Substitutions in a nanobody directed at a DUF1330 domain

The starting design was a nanobody modelled with all three CDRs against the helices, strands and loops of a bacterial DUF1330 domain-containing protein. All structures and changes in binding described here were computed, and none was measured.

Target sequence: MKSYVLGLLYMDNWDWYEKYYPATAKLIDEHGGKYLASGVKPDMKEGNEQPSAYVLLEFPDLASAQNWYQDPKYQSLKDLRMTGGRSEIYIIPGGV

Starting nanobody: EVQLVESGGGLVQAGGSLRLSCVASGIDVEKNYMAWYRQPPGNERDWVATIIDDSTRYADSVKGRFTVSRDNAKNTLYLQMNSLEPEDTATYYCWDNSNRIWGQGTLVTVSS

Co-folded model of the target and the binder:
Amino acid sequence: MKSYVLGLLYMDNWDWYEKYYPATAKLIDEHGGKYLASGVKPDMKEGNEQPSAYVLLEFPDLASAQNWYQDPKYQSLKDLRMTGGRSEIYIIPGGV
Amino acid sequence: EVQLVESGGGLVQAGGSLRLSCVASGIDVEKNYMAWYRQPPGNERDWVATIIDDSTRYADSVKGRFTVSRDNAKNTLYLQMNSLEPEDTATYYCWDNSNRIWGQGTLVTVSS
Repeated sequence: MKSYVLGLLYMDNWDWYEKYYPATAKLIDEHGGKYLASGVKPDMKEGNEQPSAYVLLEFPDLASAQNWYQDPKYQSLKDLRMTGGRSEIYIIPGGV
Repeated sequence: EVQLVESGGGLVQAGGSLRLSCVASGIDVEKNYMAWYRQPPGNERDWVATIIDDSTRYADSVKGRFTVSRDNAKNTLYLQMNSLEPEDTATYYCWDNSNRIWGQGTLVTVSS
């Protein structure tokens, strides 16, 4: 059963992005993940806080998504991303 | 289908200027993470500039000489290149990071 990661980003700056993205994309790939969608200012239909950006990842299973997020190599990248603002990161089991 | 088409490359003398364009279809450049890369002859692709929403960032080698911008009405990304040097000679590529798509590239040759 595939698993997904939804990231909603609320950023004050993007100074971290060029160091963060290549290393993070490589690490996601090493855990079997792939990007399904990403961009800025998603079209908010309901709610009251506009995300600066969004990302949707797919992993082959829940364990792969959890292992990626807990990977020691990701912890410094996560810290780097947090210098730009706050994020809401969700690991979502697949299937309905 | 997402498509990026670069133009504006050519031969220019050192100290000169060029403006590159990247016309996009199938996406909104305003809504995506957009960048310029370049590949000097015989070398790897190097990052040049990024525009995310209203934030711009530049490689140290081009800071103060190059400016990335976009025209949302024309769905076009620009790279204004000033004070060109022979080491700026490369094929320049538009990159849509959100969809992981490259353009075809446009060649810039800077002669001394």

Residues are numbered sequentially along each chain, without an antibody numbering scheme. In CDR1, Lys31 paired backbones with target Val40, and Tyr33 lay against target Trp14, Tyr17, Gly39, Val40 and Ala53. In CDR2, Ile52 and Ser55 met target Trp14, while Asp53 and Arg57 formed salt bridges to target Lys41 and Asp15, respectively. Framework Trp47 and CDR2 Thr50 engaged target Glu18. CDR3 hydrogen-bonded to the target's helical Tyr17 and Tyr21 and to its strand at Ser38. Each round made substitutions in the nanobody and was compared with the baseline, the best design up to that point.

(1) Trp95→Met/Asn97→His, in CDR3, was expected to enhance affinity and became the baseline. Like the asparagine, His97 hydrogen-bonded to target Tyr17 and rested on Tyr21, but it also packed against Tyr17 and bonded to Tyr21 through backbone. Binder Arg100 lost its hydrogen bond to that tyrosine, and position 95 made no lasting contact in either form. A polar ring plausibly suited the two tyrosines, although neither substitution was tested alone.

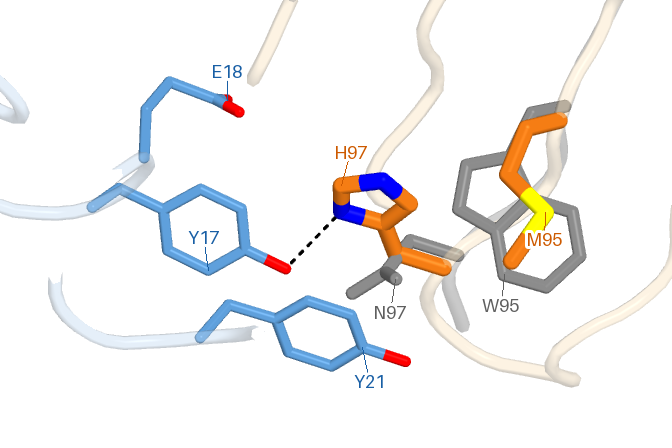
Asn97→His and Trp95→Met with target Tyr17, Glu18 and Tyr21; old side chains are gray, new ones orange and target residues blue. Only one of the repeated predictions is pictured each time, with dashes for its possible hydrogen bonds; the discussion ignores those that don't recur across predictions.

(2) With Ser55→Gly in CDR2, the modelled interface deteriorated sharply. Serine had rested against target Trp14, whereas glycine made no persistent contact. Removing the side chain may have both uncovered the indole and loosened the loop.

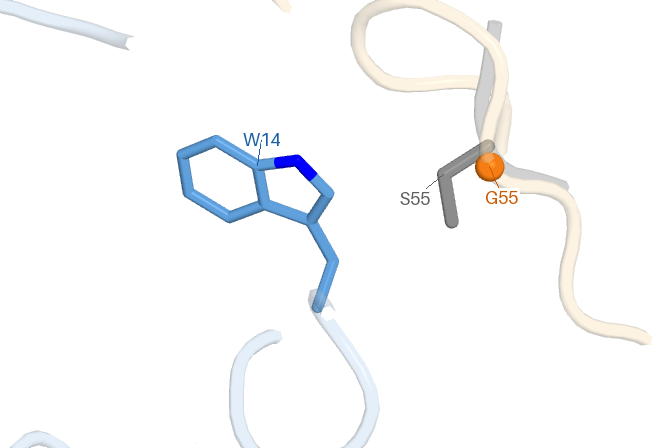
Ser55→Gly beside target Trp14.

(3) Tyr33→Gln/Ser98→Glu, in CDR1 and CDR3, was predicted to be strongly deleterious. It replaced a ring spanning target Trp14, Tyr17 and Val40, along with a serine bonded to the backbone of target Ser38. The variant could not be placed reliably on the target, so its contacts offered no explanation.

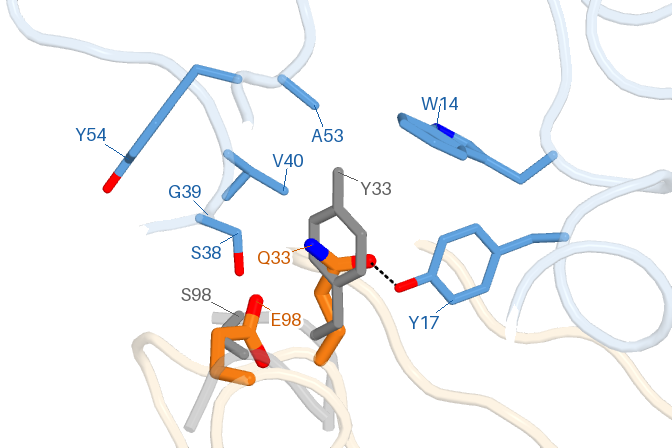
Tyr33→Gln and Ser98→Glu with target Trp14, Tyr17, Ser38, Gly39 and Val40.

(4) Glu30→Gln/Asp53→Asn was expected to reduce affinity. Position 30, in CDR1, only grazed target Val40 before and after. Asn53 still packed against target Val40 and Lys41 but could not form the salt bridge to the lysine, the likelier cost of neutralizing the two acids.

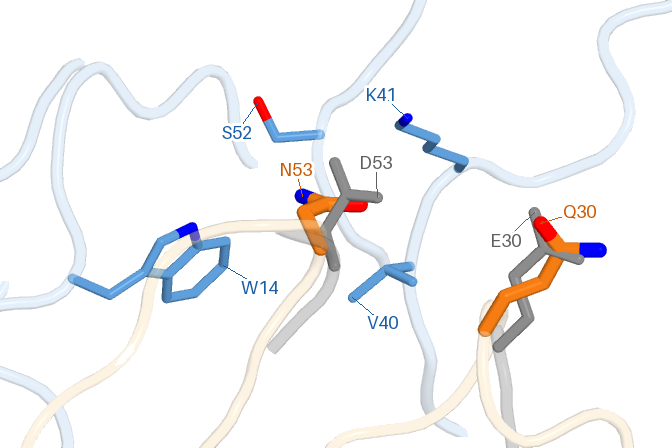
Glu30→Gln and Asp53→Asn near target Val40 and Lys41.

(5) The His97→Tyr/Ser98→Leu variant was predicted to bind more weakly. Tyr97 still packed on target Tyr17 and Tyr21 but lacked the hydrogen bond to Tyr17, and Leu98 merely leaned on target Ser38 where serine had bonded to its backbone. Binder Tyr33 gained a bond to the backbone of target Gly39 and left Ala53. Either lost CDR3 bond could have mattered.

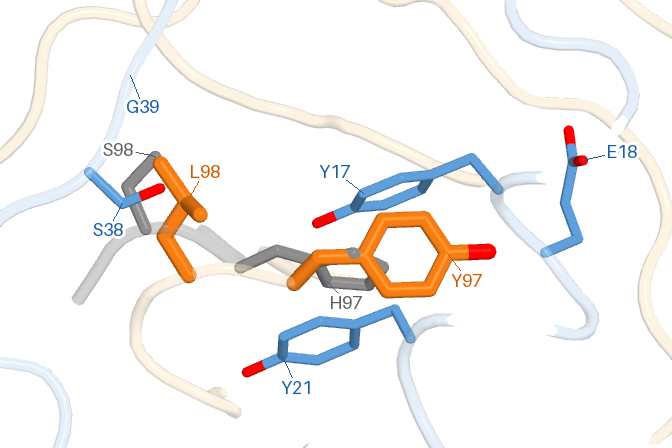
His97→Tyr and Ser98→Leu with target Tyr17, Tyr21 and Ser38.

(6) Ser98→Asn alone was predicted to be deleterious. Asparagine still hydrogen-bonded to target Ser38, but no longer to its backbone, and binder Tyr33 slipped off target Ala53. Polarity was apparently insufficient, and serine's short reach may have fitted the strand better.

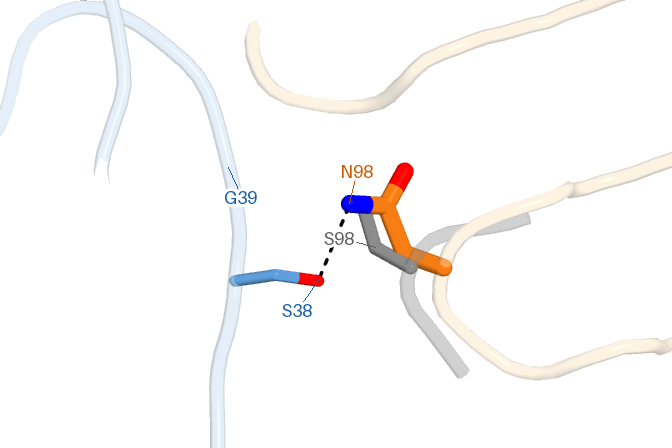
Ser98→Asn beside target Ser38 and Gly39.

(7) Glu30→Gln/Ser98→Tyr was expected to reduce affinity substantially. Gln30 remained peripheral, while Tyr98 lay along the target from Tyr35 to Ser38 and bonded to the backbone of Leu36 in place of Ser38. Binder Tyr33 gained a bond to the backbone of target Gly39 but lost Trp14, suggesting that the bulky ring had shifted the nanobody.

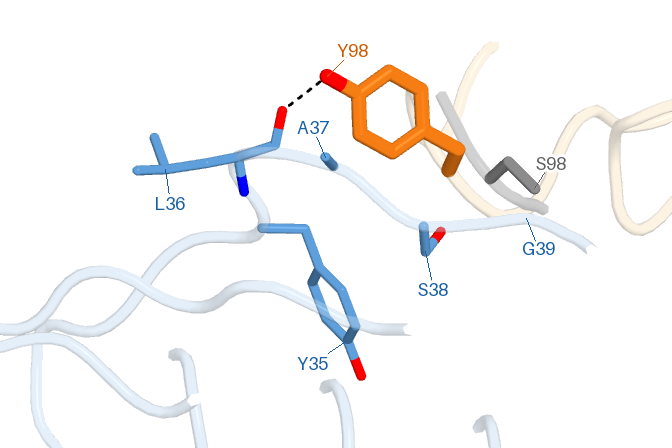
Ser98→Tyr along target Tyr35 to Gly39.

(8) The modelled interface deteriorated with His97→Phe/Arg100→Ser. Phenylalanine preserved the packing on target Tyr17 and Tyr21 but could not hydrogen-bond to Tyr17. Ser100, replacing a marginally engaged arginine, bonded to target Tyr21, and binder Tyr33 bonded to the backbone of target Gly39. As in round 5, the lost histidine bond was a plausible cause, though not an isolated one.

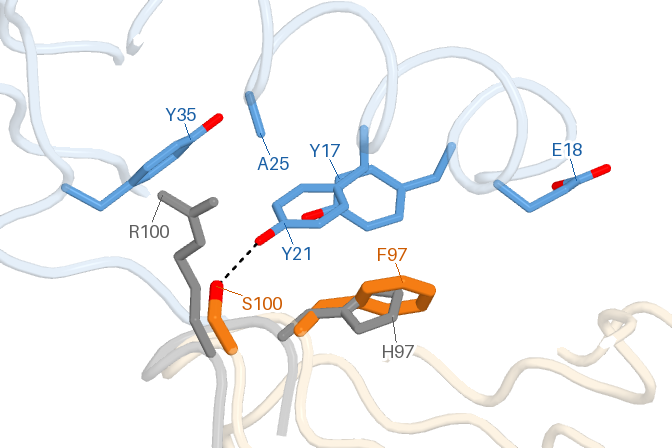
His97→Phe and Arg100→Ser with target Tyr17, Tyr21, Ala25 and Tyr35.

(9) Lys31→Tyr, in CDR1, was predicted to be beneficial and was carried forward. Backbone pairing with target Val40 persisted, while packing against target Lys41 replaced a hydrogen bond to that residue's backbone. Binder Glu30 now formed a salt bridge with the lysine, although binder Tyr33 left target Ala53. The ring probably supported the lysine's aliphatic stem while removing a nearby positive charge.

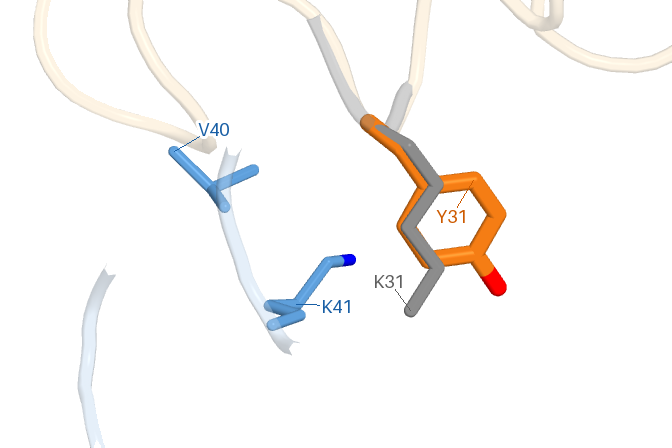
Lys31→Tyr beside target Val40 and Lys41.

(10) With Tyr33→His/Arg100→Tyr, the nanobody was predicted to bind much more weakly. His33 kept target Trp14, Tyr17 and Gly39 but lost Val40. It hydrogen-bonded to target Tyr17 as binder His97 ceased to, hinting at competition. Tyr100 scarcely reached target Tyr21, and binder Ser98 gained a backbone bond to target Ser38. A polar ring may have suited this hydrophobic patch poorly, but the two substitutions were not separated.

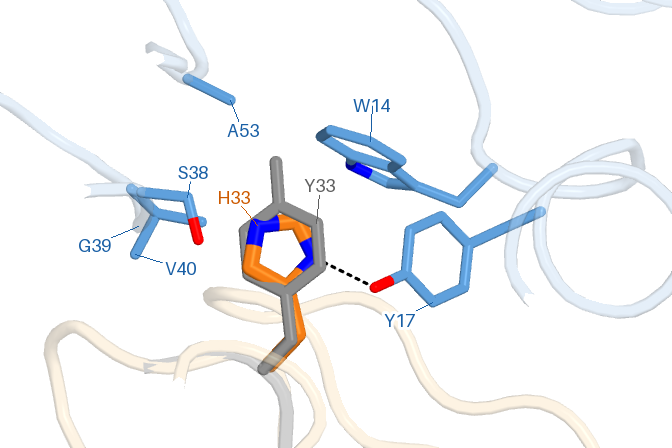
Tyr33→His with target Trp14, Tyr17, Gly39 and Val40.

(11) Asp53→Pro was expected to reduce affinity greatly. Proline packed against target Val40 and Lys41 but gave up the salt bridge. Together with round 4, this suggested a need for negative charge here, although proline may also have strained CDR2.

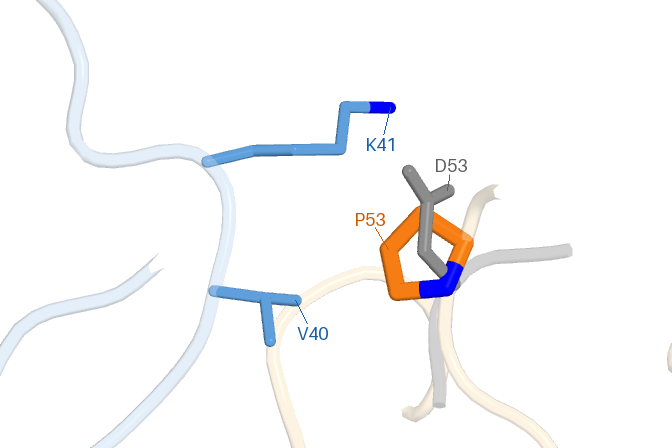
Asp53→Pro beside target Val40 and Lys41.

(12) Ser98→Tyr, now on its own, was predicted to weaken binding. The ring covered target Leu36, Ala37 and Ser38 and again exchanged the bond to the Ser38 backbone for one to Leu36. The wider contact apparently did not make up for serine's close fit.

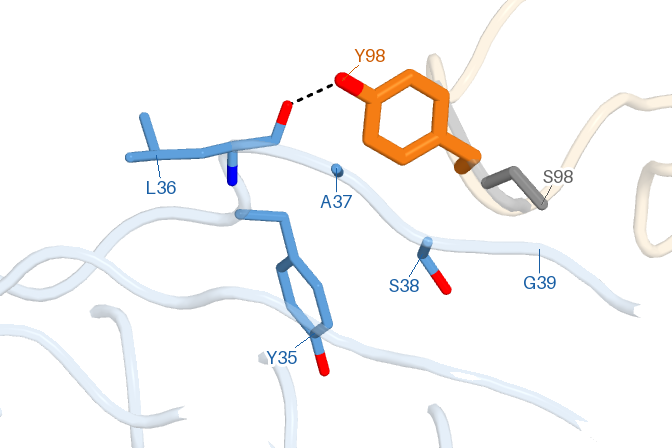
Ser98→Tyr against target Leu36, Ala37 and Ser38.

(13) The modelled interface improved with Tyr33→Ile, which entered the baseline. Isoleucine retained target Tyr17 and Val40 while releasing Trp14 and Gly39. Binder Arg57 now packed on target Trp14, and binder Ser98 gained a backbone bond to target Ser38. A compact hydrophobic side chain may have let the neighbouring loops settle closer.

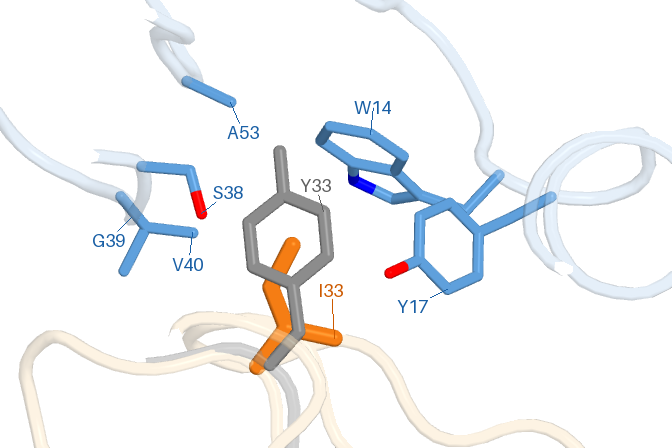
Tyr33→Ile with target Trp14, Tyr17, Gly39 and Val40.

(14) Tyr31→Ile was predicted to be deleterious. Backbone pairing with target Val40 survived, but packing against target Lys41 did not. Hydrophobicity alone seemed insufficient without the reach and flat face of the ring.

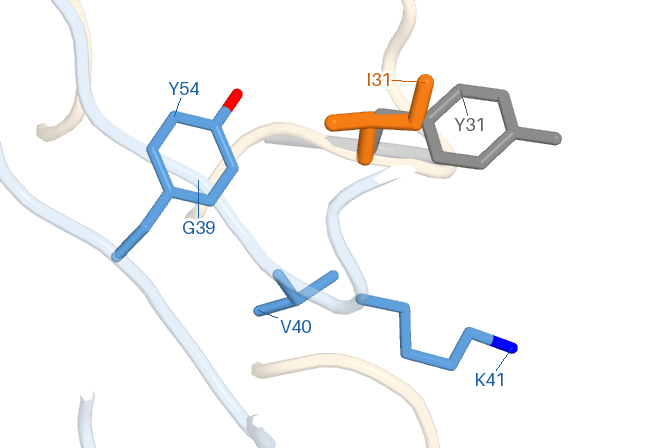
Tyr31→Ile beside target Val40 and Lys41.

(15) Glu30→Ser/Ile52→Val was expected to lower affinity markedly. Ser30 lost the salt bridge to target Lys41 and only brushed Val40, while Val52 kept target Trp14 but fell short of Tyr17. An ionic and a hydrophobic contact were thus removed together.

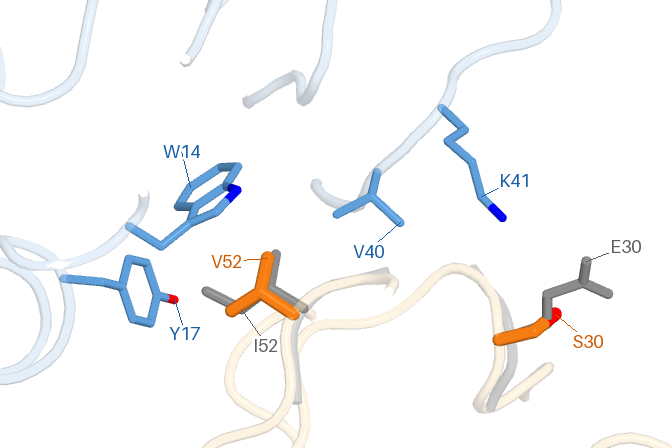
Glu30→Ser and Ile52→Val with target Trp14, Tyr17, Val40 and Lys41.

(16) The CDR2 variant Ser55→Arg/Arg57→Glu was predicted to bind more weakly. Arg55 packed on target Trp14, which serine by then only skimmed, and bonded to the backbone of target Asp12. Position 57, however, lost its packing and backbone-directed bonds at target Trp14 and Asp15, and its salt bridge to Asp15 became a close approach of like charges. That repulsion and those losses probably outweighed the gains.

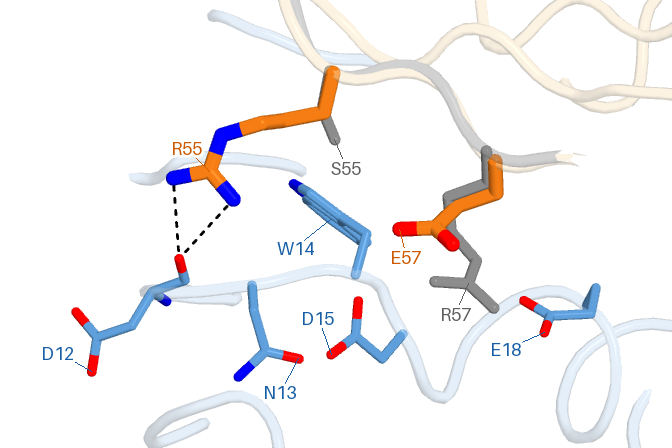
Ser55→Arg and Arg57→Glu with target Asp12, Trp14 and Asp15.

(17) With Ser98→Phe, the modelled interface deteriorated. The ring stretched along target Tyr35 to Ser38, but the backbone bond to Ser38 disappeared, and binder Thr50 lost its packing on target Tyr17. Again, bulk seemed a poor exchange for close approach to the strand.

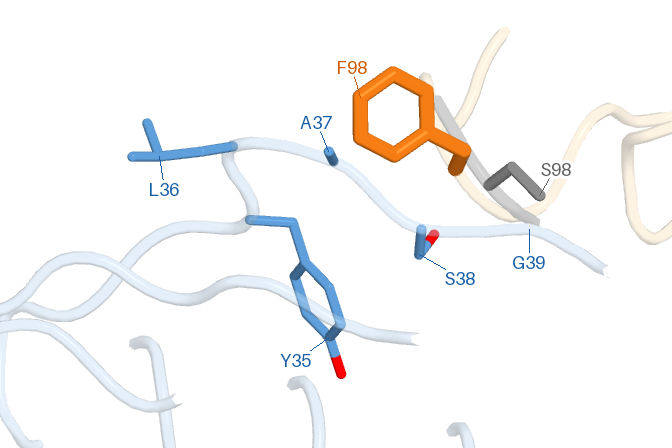
Ser98→Phe along target Tyr35 to Gly39.

(18) Ser55→Ala was predicted to be neutral. Both residues made only glancing contact with target Trp14. The hydroxyl therefore seemed dispensable, and the glycine result in round 2 more likely reflected a missing β-carbon or added flexibility.

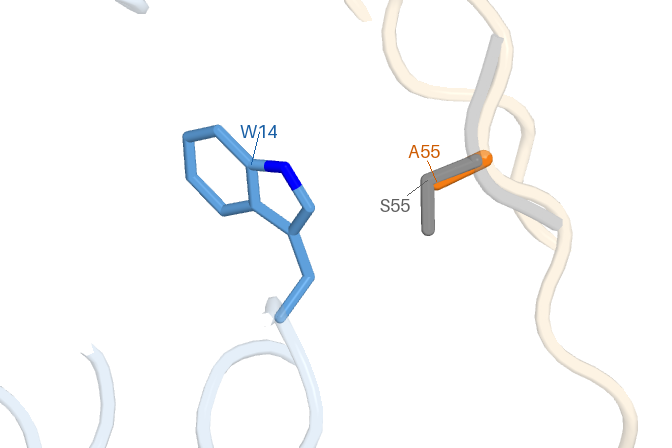
Ser55→Ala beside target Trp14.

(19) Ile52→Val alone was expected to reduce affinity. One carbon shorter, valine again held target Trp14 and lost Tyr17. The penalty was smaller than in round 15, on the same baseline, implying that binder Glu30 also contributed.

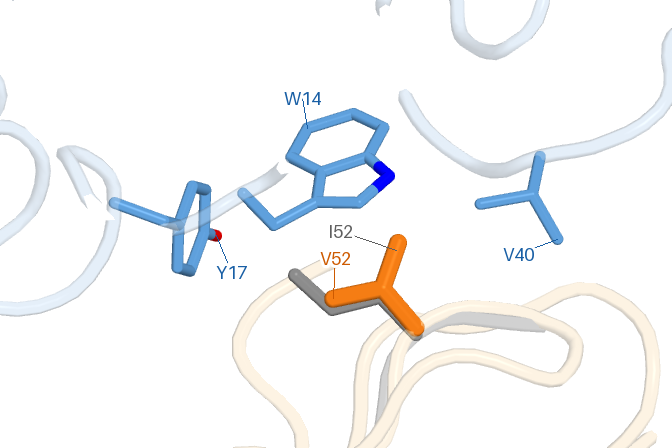
Ile52→Val with target Trp14 and Tyr17.

The best design was that of round 13, carrying Lys31→Tyr/Tyr33→Ile/Trp95→Met/Asn97→His. It was predicted to bind far more tightly than the starting design, with a confidently modelled interface.

Final nanobody: EVQLVESGGGLVQAGGSLRLSCVASGIDVEYNIMAWYRQPPGNERDWVATIIDDSTRYADSVKGRFTVSRDNAKNTLYLQMNSLEPEDTATYYCMDHSNRIWGQGTLVTVSS

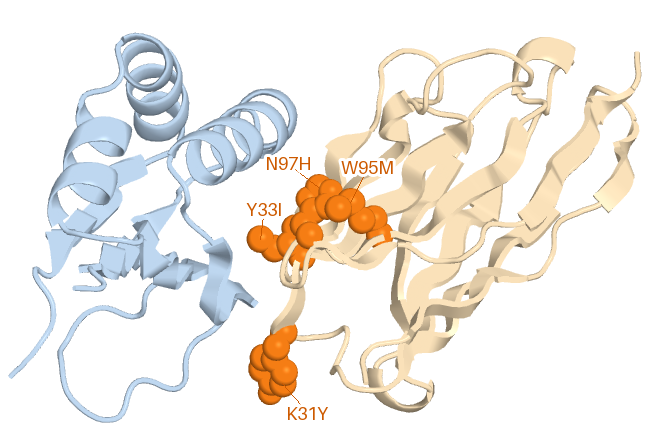
The final complex, with the target pale blue, the nanobody pale orange and the side chains changed from the start as orange spheres.

Overall, the predictions favored hydrophobic packing flanked by complementary charges. On target Trp14, Tyr17 and Val40, they preferred isoleucine at binder positions 33 and 52, with serine or alanine at 55. Target Lys41 was best served by acids at binder positions 30 and 53 and a tyrosine at 31, whose backbone paired with target Val40. Target Asp15 was matched by binder Arg57, and target Glu18 by hydrogen bonds from binder Trp47 and Thr50, neither of which was varied. In CDR3, the favored residues were a hydrogen-bonding histidine at 97, against target Tyr17 and Tyr21, and a small serine at 98, against target Ser38. The predictions disfavored anything larger at 98, glycine at 55, proline at 53, a shorter side chain at 52 and isoleucine at 31. On evidence from paired substitutions only, they also argued against polar residues at 33, phenylalanine or tyrosine at 97, and an acid facing target Asp15.